# Substitutions in a nanobody against a HicB-like antitoxin domain

A phenylalanine on a β-strand marks this site, offering an aromatic face among loops rich in acidic residues. The target is a bacterial protein containing a HicB-like antitoxin domain, and the binder is a 122-residue nanobody. All structures and outcomes here are model predictions, and none comes from an experiment.

Target sequence: MLYPVHIEPGDATHAHGITVPDFPGCFSAADDWSEIPGKVQEVAEAHFADGEPMPGPSDLQRWVESRQYEGGFWLLVDIDRSRGSID

Starting nanobody: EVQLLESGGGEVQPGGSLRLSCAASGSPITDYINSWYRQAPGKQREWVSTIFPGGGTFYAESVKGRFTISRDNAKNTLYLQMSSLRAEDTAVYYCARQHVLRGSSDLLKMYWGQGTLVTVKP

The predicted pose of the binder on its target:
Amino acid sequence: MLYPVHIEPGDATHAHGITVPDFPGCFSAADDWSEIPGKVQEVAEAHFADGEPMPGPSDLQRWVESRQYEGGFWLLVDIDRSRGSID
Amino acid sequence: EVQLLESGGGEVQPGGSLRLSCAASGSPITDYINSWYRQAPGKQREWVSTIFPGGGTFYAESVKGRFTISRDNAKNTLYLQMSSLRAEDTAVYYCARQHVLRGSSDLLKMYWGQGTLVTVKP
């Protein structure tokens, strides 16, 4: 399912900052742009590792309208909610 | 080495206000994701608020509209302005930092302060 993900672009010194607002307190980072989808999946799985149900995605419009962060941008990132059940 | 020291806790009446501070030593506050957490007696530590290096802010639903996270980069200090305090806000409040330096083996490593007690009288 596609989740809104906020990206604060990094630079030569800083990794890219990653926030998944539908998962309160869920933050990650990636050294490279291509790593972002994998880091999002990894942190989502770790965040709910104790068996709590992963909430469904909110509409991106909710976050864009709030102007909660102006220094970055939003992506829609696919999170596979069933990966934790595969042997 | 990162050292974090919270201050500004104390006793307050319901509806009152407090401002917490977290002074940091070492690397600039802008090299980290900076957060406040709290732990009430007998409960697990819960996330309260976060400010990103670029200034983006995020809040737990239970505090949204009542708490404001901010920072002073020149003083390397994180703040939490708490307003409209309630009995359920009674907790030890911790500041925390997570590394965002590229290529670091310590990427996202959590550094914690010692905590400051906030008591909202019933």

Numbering runs sequentially along each chain, with no antibody scheme. At the start, that phenylalanine, target F27, lies against binder W47, T50, F52 and F58, while CDR3 meets target T13 to A15 and the stretch from S28 to D32. Substitutions are always in the binder. Each mutant is built on and compared with the best design so far, called the reference.

## 1. G103Q

G103 in CDR3 hydrogen-bonds to target D31 through its backbone. Once G103Q is made, the binder is predicted to grip about as tightly as the reference, which stays in place. Q103 keeps the same bond, so the added side chain probably contributes little.

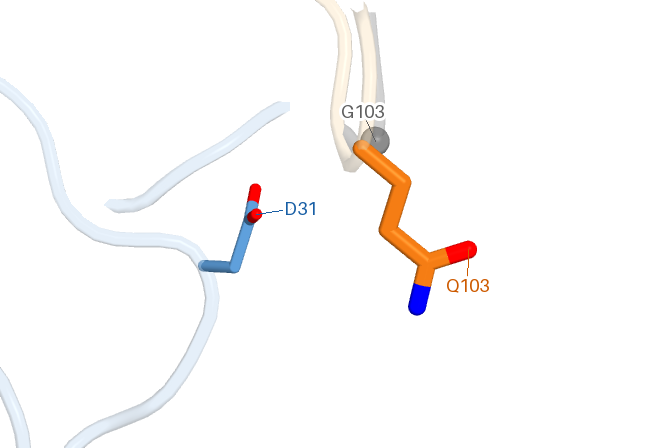
G103Q beside target D31, with the old side chain gray, the new one orange and target residues blue. Throughout, dashed lines are the polar contacts of just the one model drawn; the text follows the consensus of the predictions, so the two can differ.

## 2. D31E

The binder's own D31, in CDR1, hydrogen-bonds to target H14. If we introduce D31E, we can expect looser binding, and the substitution is dropped. The mutant cannot be placed reliably on the target. Since the charge is unchanged, the extra methylene may be the problem.

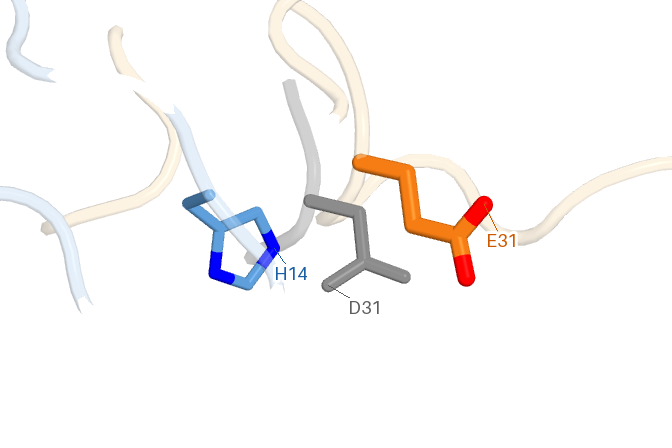
Binder substitution D31E beside target H14.

## 3. R102N

R102 in CDR3 lies along target T13, H14 and A15, pairs backbones with T13, hydrogen-bonds to the backbone of target D31 and forms a salt bridge with target D32. With R102N installed, the model gives an inferior binder, which is not kept. Its position on the target is uncertain, but asparagine plausibly lacks the reach and charge to link these loops.

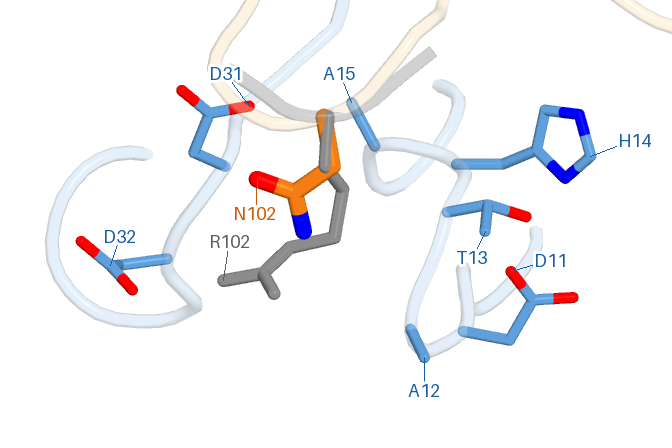
R102N with target D11 to A15, D31 and D32.

## 4. F52S and G103R

F52 in CDR2 rests against target E8, G17 and F27, while G103 has its backbone bond to target D31. Set against the reference, F52S with G103R is computed to bind better and becomes the new reference.

S52 only grazes E8. R103 keeps the backbone bond, leans on target D31 and forms a salt bridge with target D32. Binder R102 trades packing at target T13 for target D31, and binder L107 leaves target A29. Positive charge near the acidic loop may help, as may removing a ring beside E8, but neither substitution is tested alone.

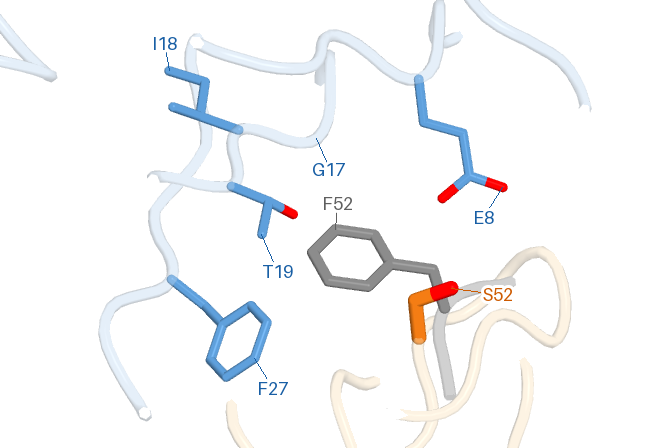
F52S with target E8, G17, I18, T19 and F27.

## 5. V100Y

V100 in CDR3 makes a backbone-to-backbone hydrogen bond with target A15. Carrying V100Y, the nanobody is predicted to be a weaker binder than the reference, so valine stays. Y100 preserves that bond, presses against target H14, G17 and A29, and hydrogen-bonds to the G17 backbone. These added contacts do not explain the decline.

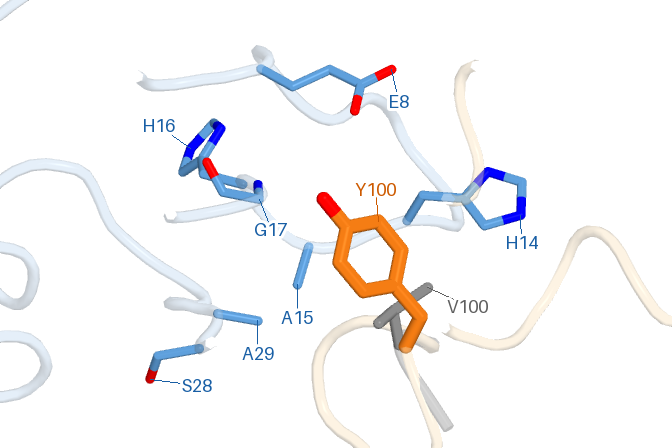
V100Y with target E8, H14 to G17, S28 and A29.

## 6. D31N

Binder D31 still hydrogen-bonds to target H14. Once D31N is made, the modelled grip is about as tight as before, and the reference is unchanged. N31 keeps the bond. Taken with D31E, this suggests that side-chain length matters more here than negative charge.

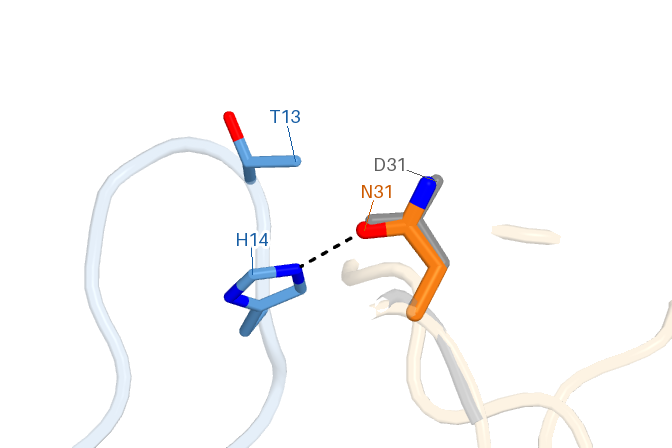
Binder substitution D31N beside target T13 and H14.

## 7. G56R

G56 in CDR2 only brushes target Q68. If we introduce G56R, the prediction is tighter binding, and this mutant becomes the reference.

R56 lies against target H6, forms a salt bridge with target E8 and hydrogen-bonds to the target backbone at Q68, E70 and G71. Binder T57 also gains a backbone bond to Q68. Arginine seems to span a gap that glycine leaves open, bringing charge to the strand and hydrogen-bond donors to the loop.

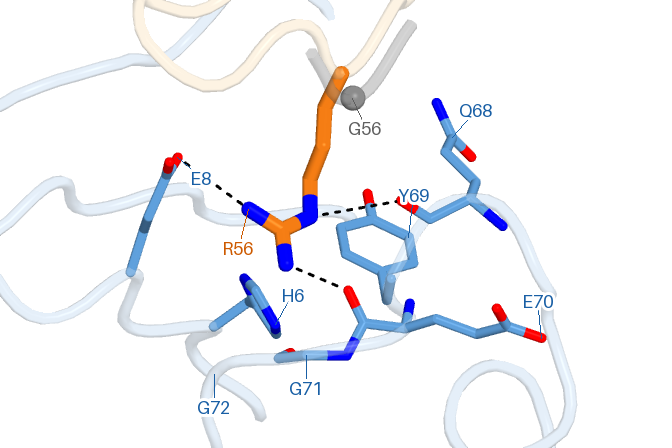
G56R with target H6, E8 and Q68 to G72.

## 8. L101S and R102H

L101 in CDR3 skims target T13, H14 and A15, while R102 ties that loop to target D31 and D32. With L101S and R102H installed, the design is expected to be a far inferior binder and is discarded. No dependable bound arrangement emerges. Losing the arginine is a likely cause, given R102N, although L101S may share the blame.

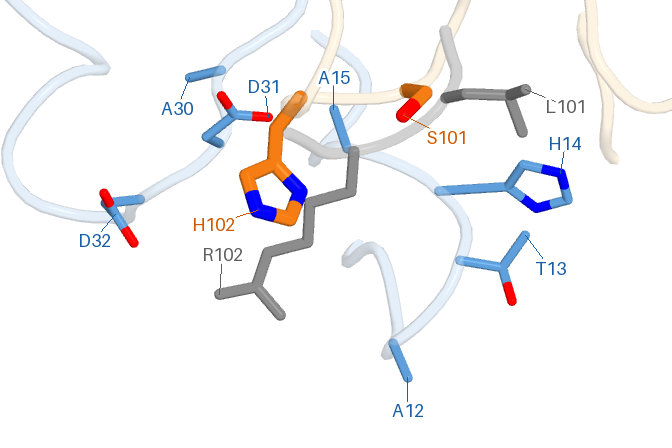
R102H and L101S laid onto the earlier design's pose, with target A12 to A15 and A30 to D32.

## 9. G54R

G54 in CDR2 hydrogen-bonds to target E8 through its backbone. For G54R versus the reference, the computed verdict is better binding, and the substitution is carried forward. R54 replaces the backbone bond with side-chain packing and a salt bridge to E8. This glutamate apparently accommodates another positive partner alongside binder R56.

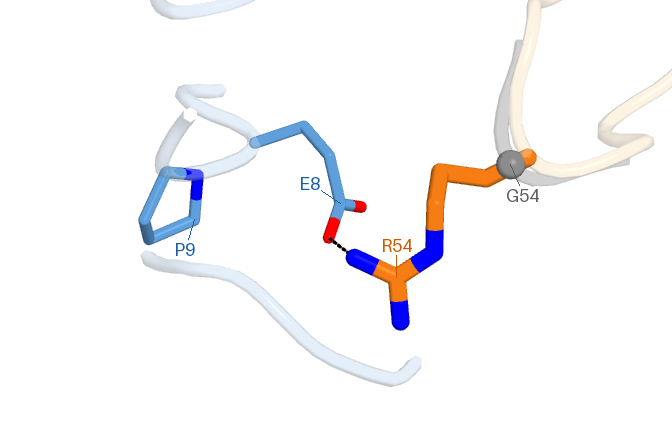
G54R beside target E8 and P9.

## 10. R56Q

In the current reference, R56 forms a salt bridge with target E8, bonds to the target backbone at Q68 and E70, and rests on target Y69. Carrying R56Q, the design is modelled as a weaker binder, so arginine stays. Q56 retains only the bond to Q68. A shorter, neutral amide probably cannot engage the strand and the loop together.

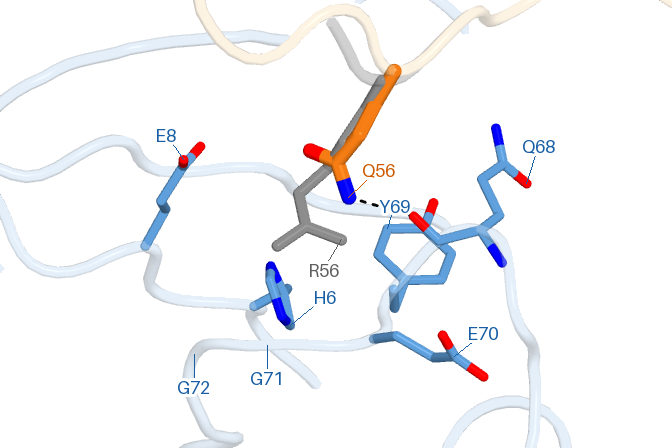
R56Q with target H6, E8 and Q68 to G72.

## 11. L108G

L108 in CDR3 covers target S28 and A29. Once L108G is made, the binder is predicted to grip far more loosely than the reference, and the mutant is rejected.

G108 makes no lasting contact. Elsewhere, binder P53, R54 and V100 pick up target H14, D11 and A29 respectively, while binder D31 and T57 lose their hydrogen bonds. Glycine removes nonpolar packing against the strand and may also make CDR3 more flexible.

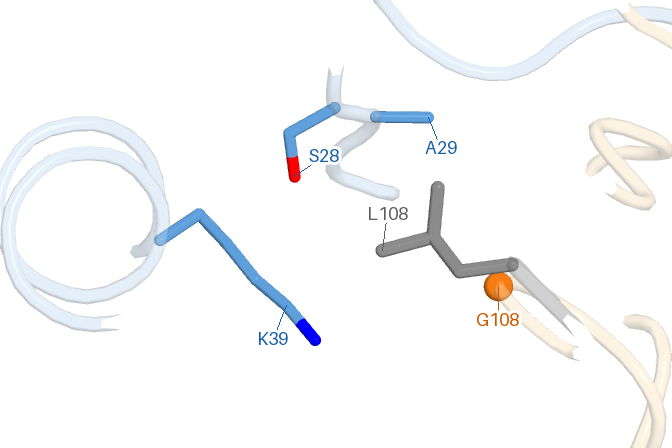
L108G with target S28, A29 and K39.

## 12. Q98S and L108V

Q98 in CDR3 has marginal contact with target F27, and L108 sits on target S28 and A29. If we introduce Q98S and L108V, the model shows looser binding, so neither is kept.

S98 has no stable contact, while V108 still reaches S28 and A29. Binder V100 gains packing on target H14. Binder R102 settles against target A12 and T13 but loses its bonds to target D11 and D32. Valine may fill the space less well than leucine, in line with L108G, but its effect cannot be separated from that of Q98S.

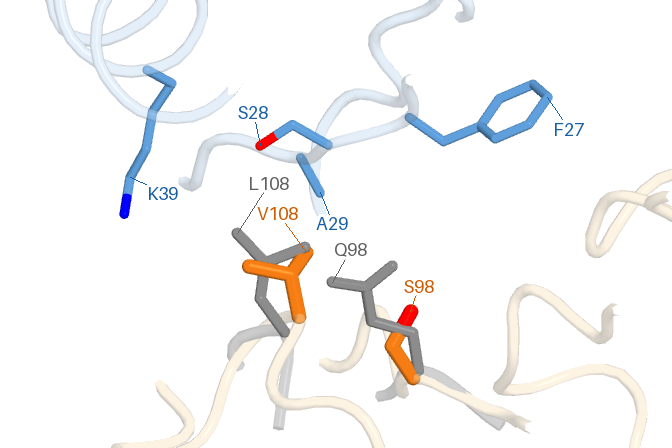
L108V and Q98S with target F27, S28, A29 and K39.

## 13. T30L and R54K

T30 in CDR1 bonds through its backbone to target H14, and R54 lies against target E8 in a salt bridge. With T30L and R54K installed, the prediction is an equivalent binder, and the reference stands. Both new residues reproduce the old contacts. Unless opposing effects cancel, lysine supplies the needed charge at binder position 54 and the side chain at 30 matters little.

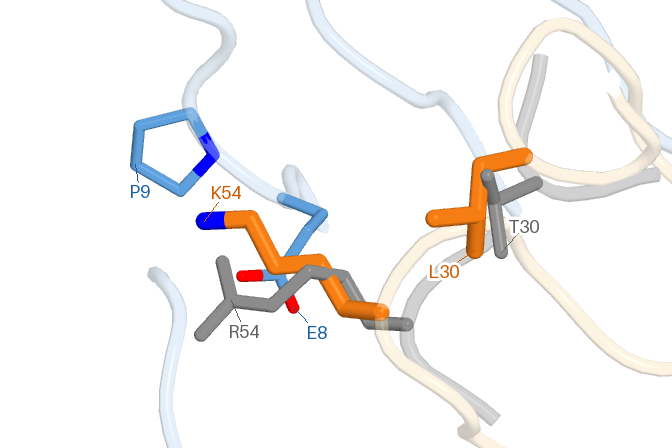
R54K and T30L, with target E8 and P9.

## 14. F58V

F58 in CDR2 nestles among target T19, F27, Q68 and Y69. Compared with the reference, F58V comes out far worse in predicted binding and is dropped.

V58 loses T19 but keeps the others. Binder R54 loses its salt bridge, and binder D31 and T57 their hydrogen bonds, although binder S52, P53 and R56 gain contacts with target E8, H14 and H6 respectively. The large ring probably both fills this patch and positions the rest of CDR2.

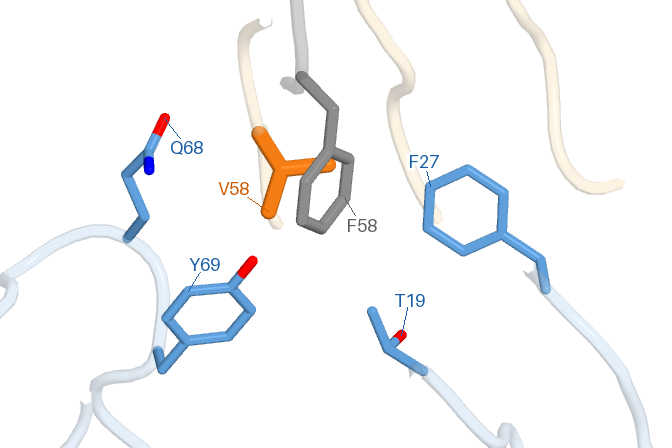
F58V with target T19, F27, Q68 and Y69.

## 15. D31Q and R102V

Binder D31 bonds to target H14, while R102 engages target D11, T13 to A15, D31 and D32. Carrying D31Q and R102V, the nanobody is expected to be a far weaker binder, and the reference is retained. The model finds no trustworthy placement. Both substitutions resemble earlier setbacks, a longer side chain at 31 and a lost arginine at 102, so either or both could be responsible.

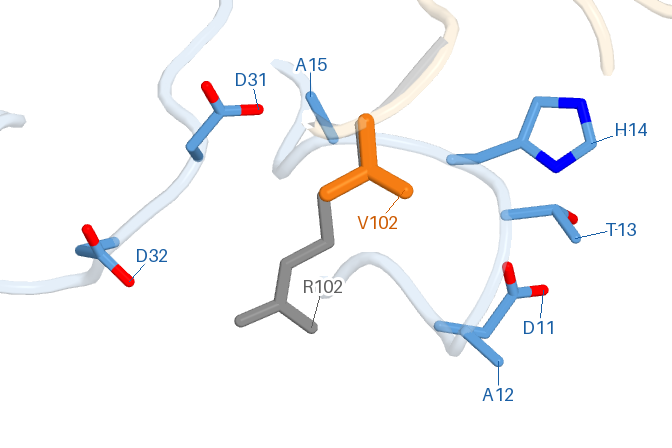
R102V with target D11 to A15, D31 and D32.

## 16. L107R

L107 in CDR3 now rests against target A15. Once L107R is made, the computed grip is looser than that of the reference, so leucine stays.

R107 touches target A29 and forms a salt bridge with target D31, but sits near the positive target K39. Binder R102 gains packing on target A12 and T13 while losing its bonds to target D11 and D32, and binder D31 lets go of target H14. Repulsion and these rearrangements may outweigh the new salt bridge.

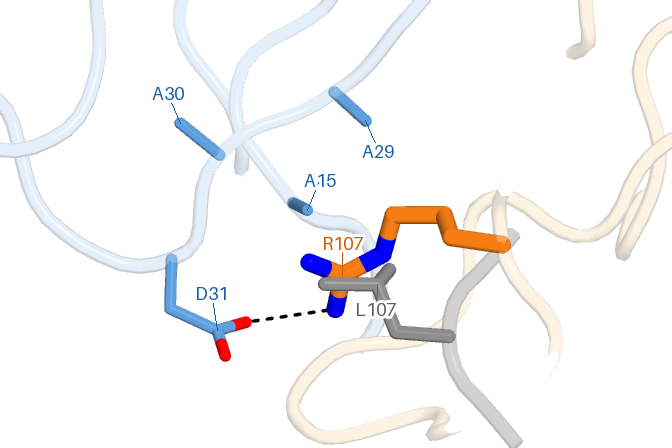
L107R with target A15, A29, A30 and D31.

## 17. T57R

T57 in CDR2 hydrogen-bonds to target Q68 through its backbone. If we introduce T57R, predicted binding holds steady, and the substitution is not adopted. R57 makes the same bond and nothing more, presumably because its side chain points away from the target.

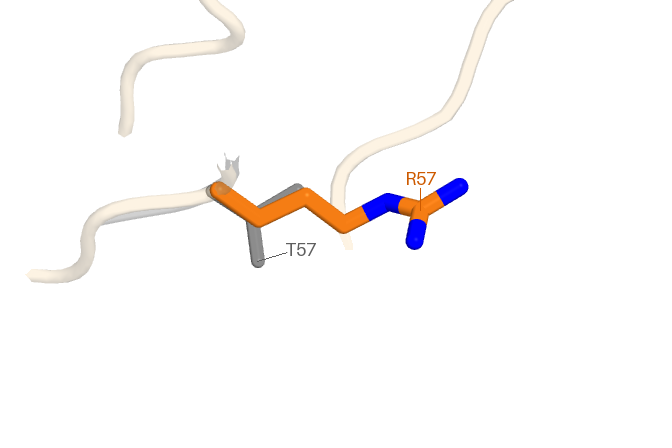
T57R, with no target residue close enough to be drawn.

## 18. R56S

R56 connects target E8 with target Q68, Y69 and E70. With R56S installed, the design is modelled as an inferior binder and is set aside. S56 holds only the bond to the Q68 backbone. Binder T57 loses its bond and binder F58 leaves target T19, while binder R54 gains packing on target G71. As with glutamine, the likely cause is lost reach and charge.

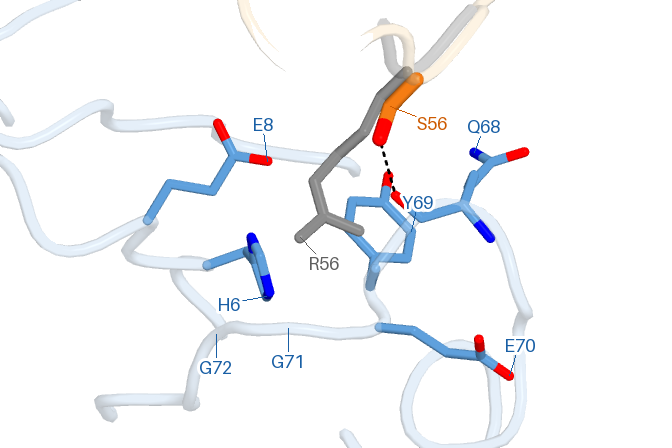
R56S with target H6, E8 and Q68 to G72.

## The final design

The best design overall is mutant 9, which carries F52S, G54R, G56R and G103R. It is predicted to bind far better than the starting nanobody, and its interface is modelled with confidence.

Final sequence: EVQLLESGGGEVQPGGSLRLSCAASGSPITDYINSWYRQAPGKQREWVSTISPRGRTFYAESVKGRFTISRDNAKNTLYLQMSSLRAEDTAVYYCARQHVLRRSSDLLKMYWGQGTLVTVKP

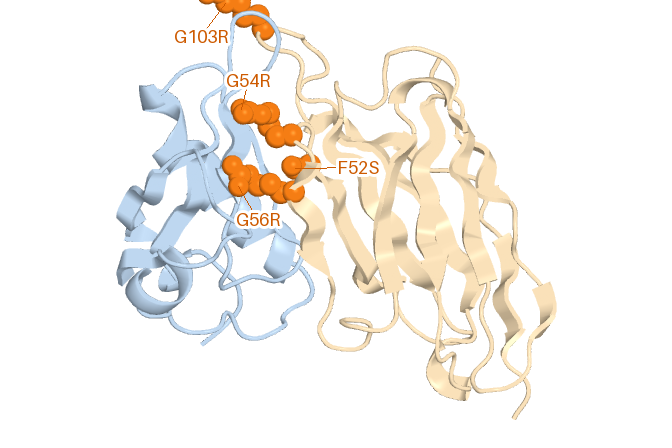
The final complex, with the target pale blue, the binder pale orange and side chains that differ from the start as orange spheres.

## What this target wants from a binder

The predictions favor long, positive side chains that reach the target's acidic residues. Binder R56 links target E8 to the backbone around target Q68, and binder R102 links the loop around target H14 to target D32. Binder position 54 suits arginine, and probably lysine, against E8. Binder S52 and R103 are supported only as a pair, and the R103 salt bridge is absent from the final model.

They also favor substantial nonpolar side chains against the strands: binder F58 on target T19 and F27, and binder L108 on target S28 and A29. Binder W47 and T50 contact F27 as well but are untested. Binder position 31 suits a short hydrogen-bonding residue, aspartate or asparagine, while positions 30 and 57 bond through the backbone and appear tolerant.

The changes to avoid in the binder are replacing R56 or R102, shrinking F58 or L108, lengthening residue 31, putting tyrosine at 100 and placing arginine at 107, near target K39. Added positive charge appears to help predicted binding only where it finds an acidic partner without a like charge nearby.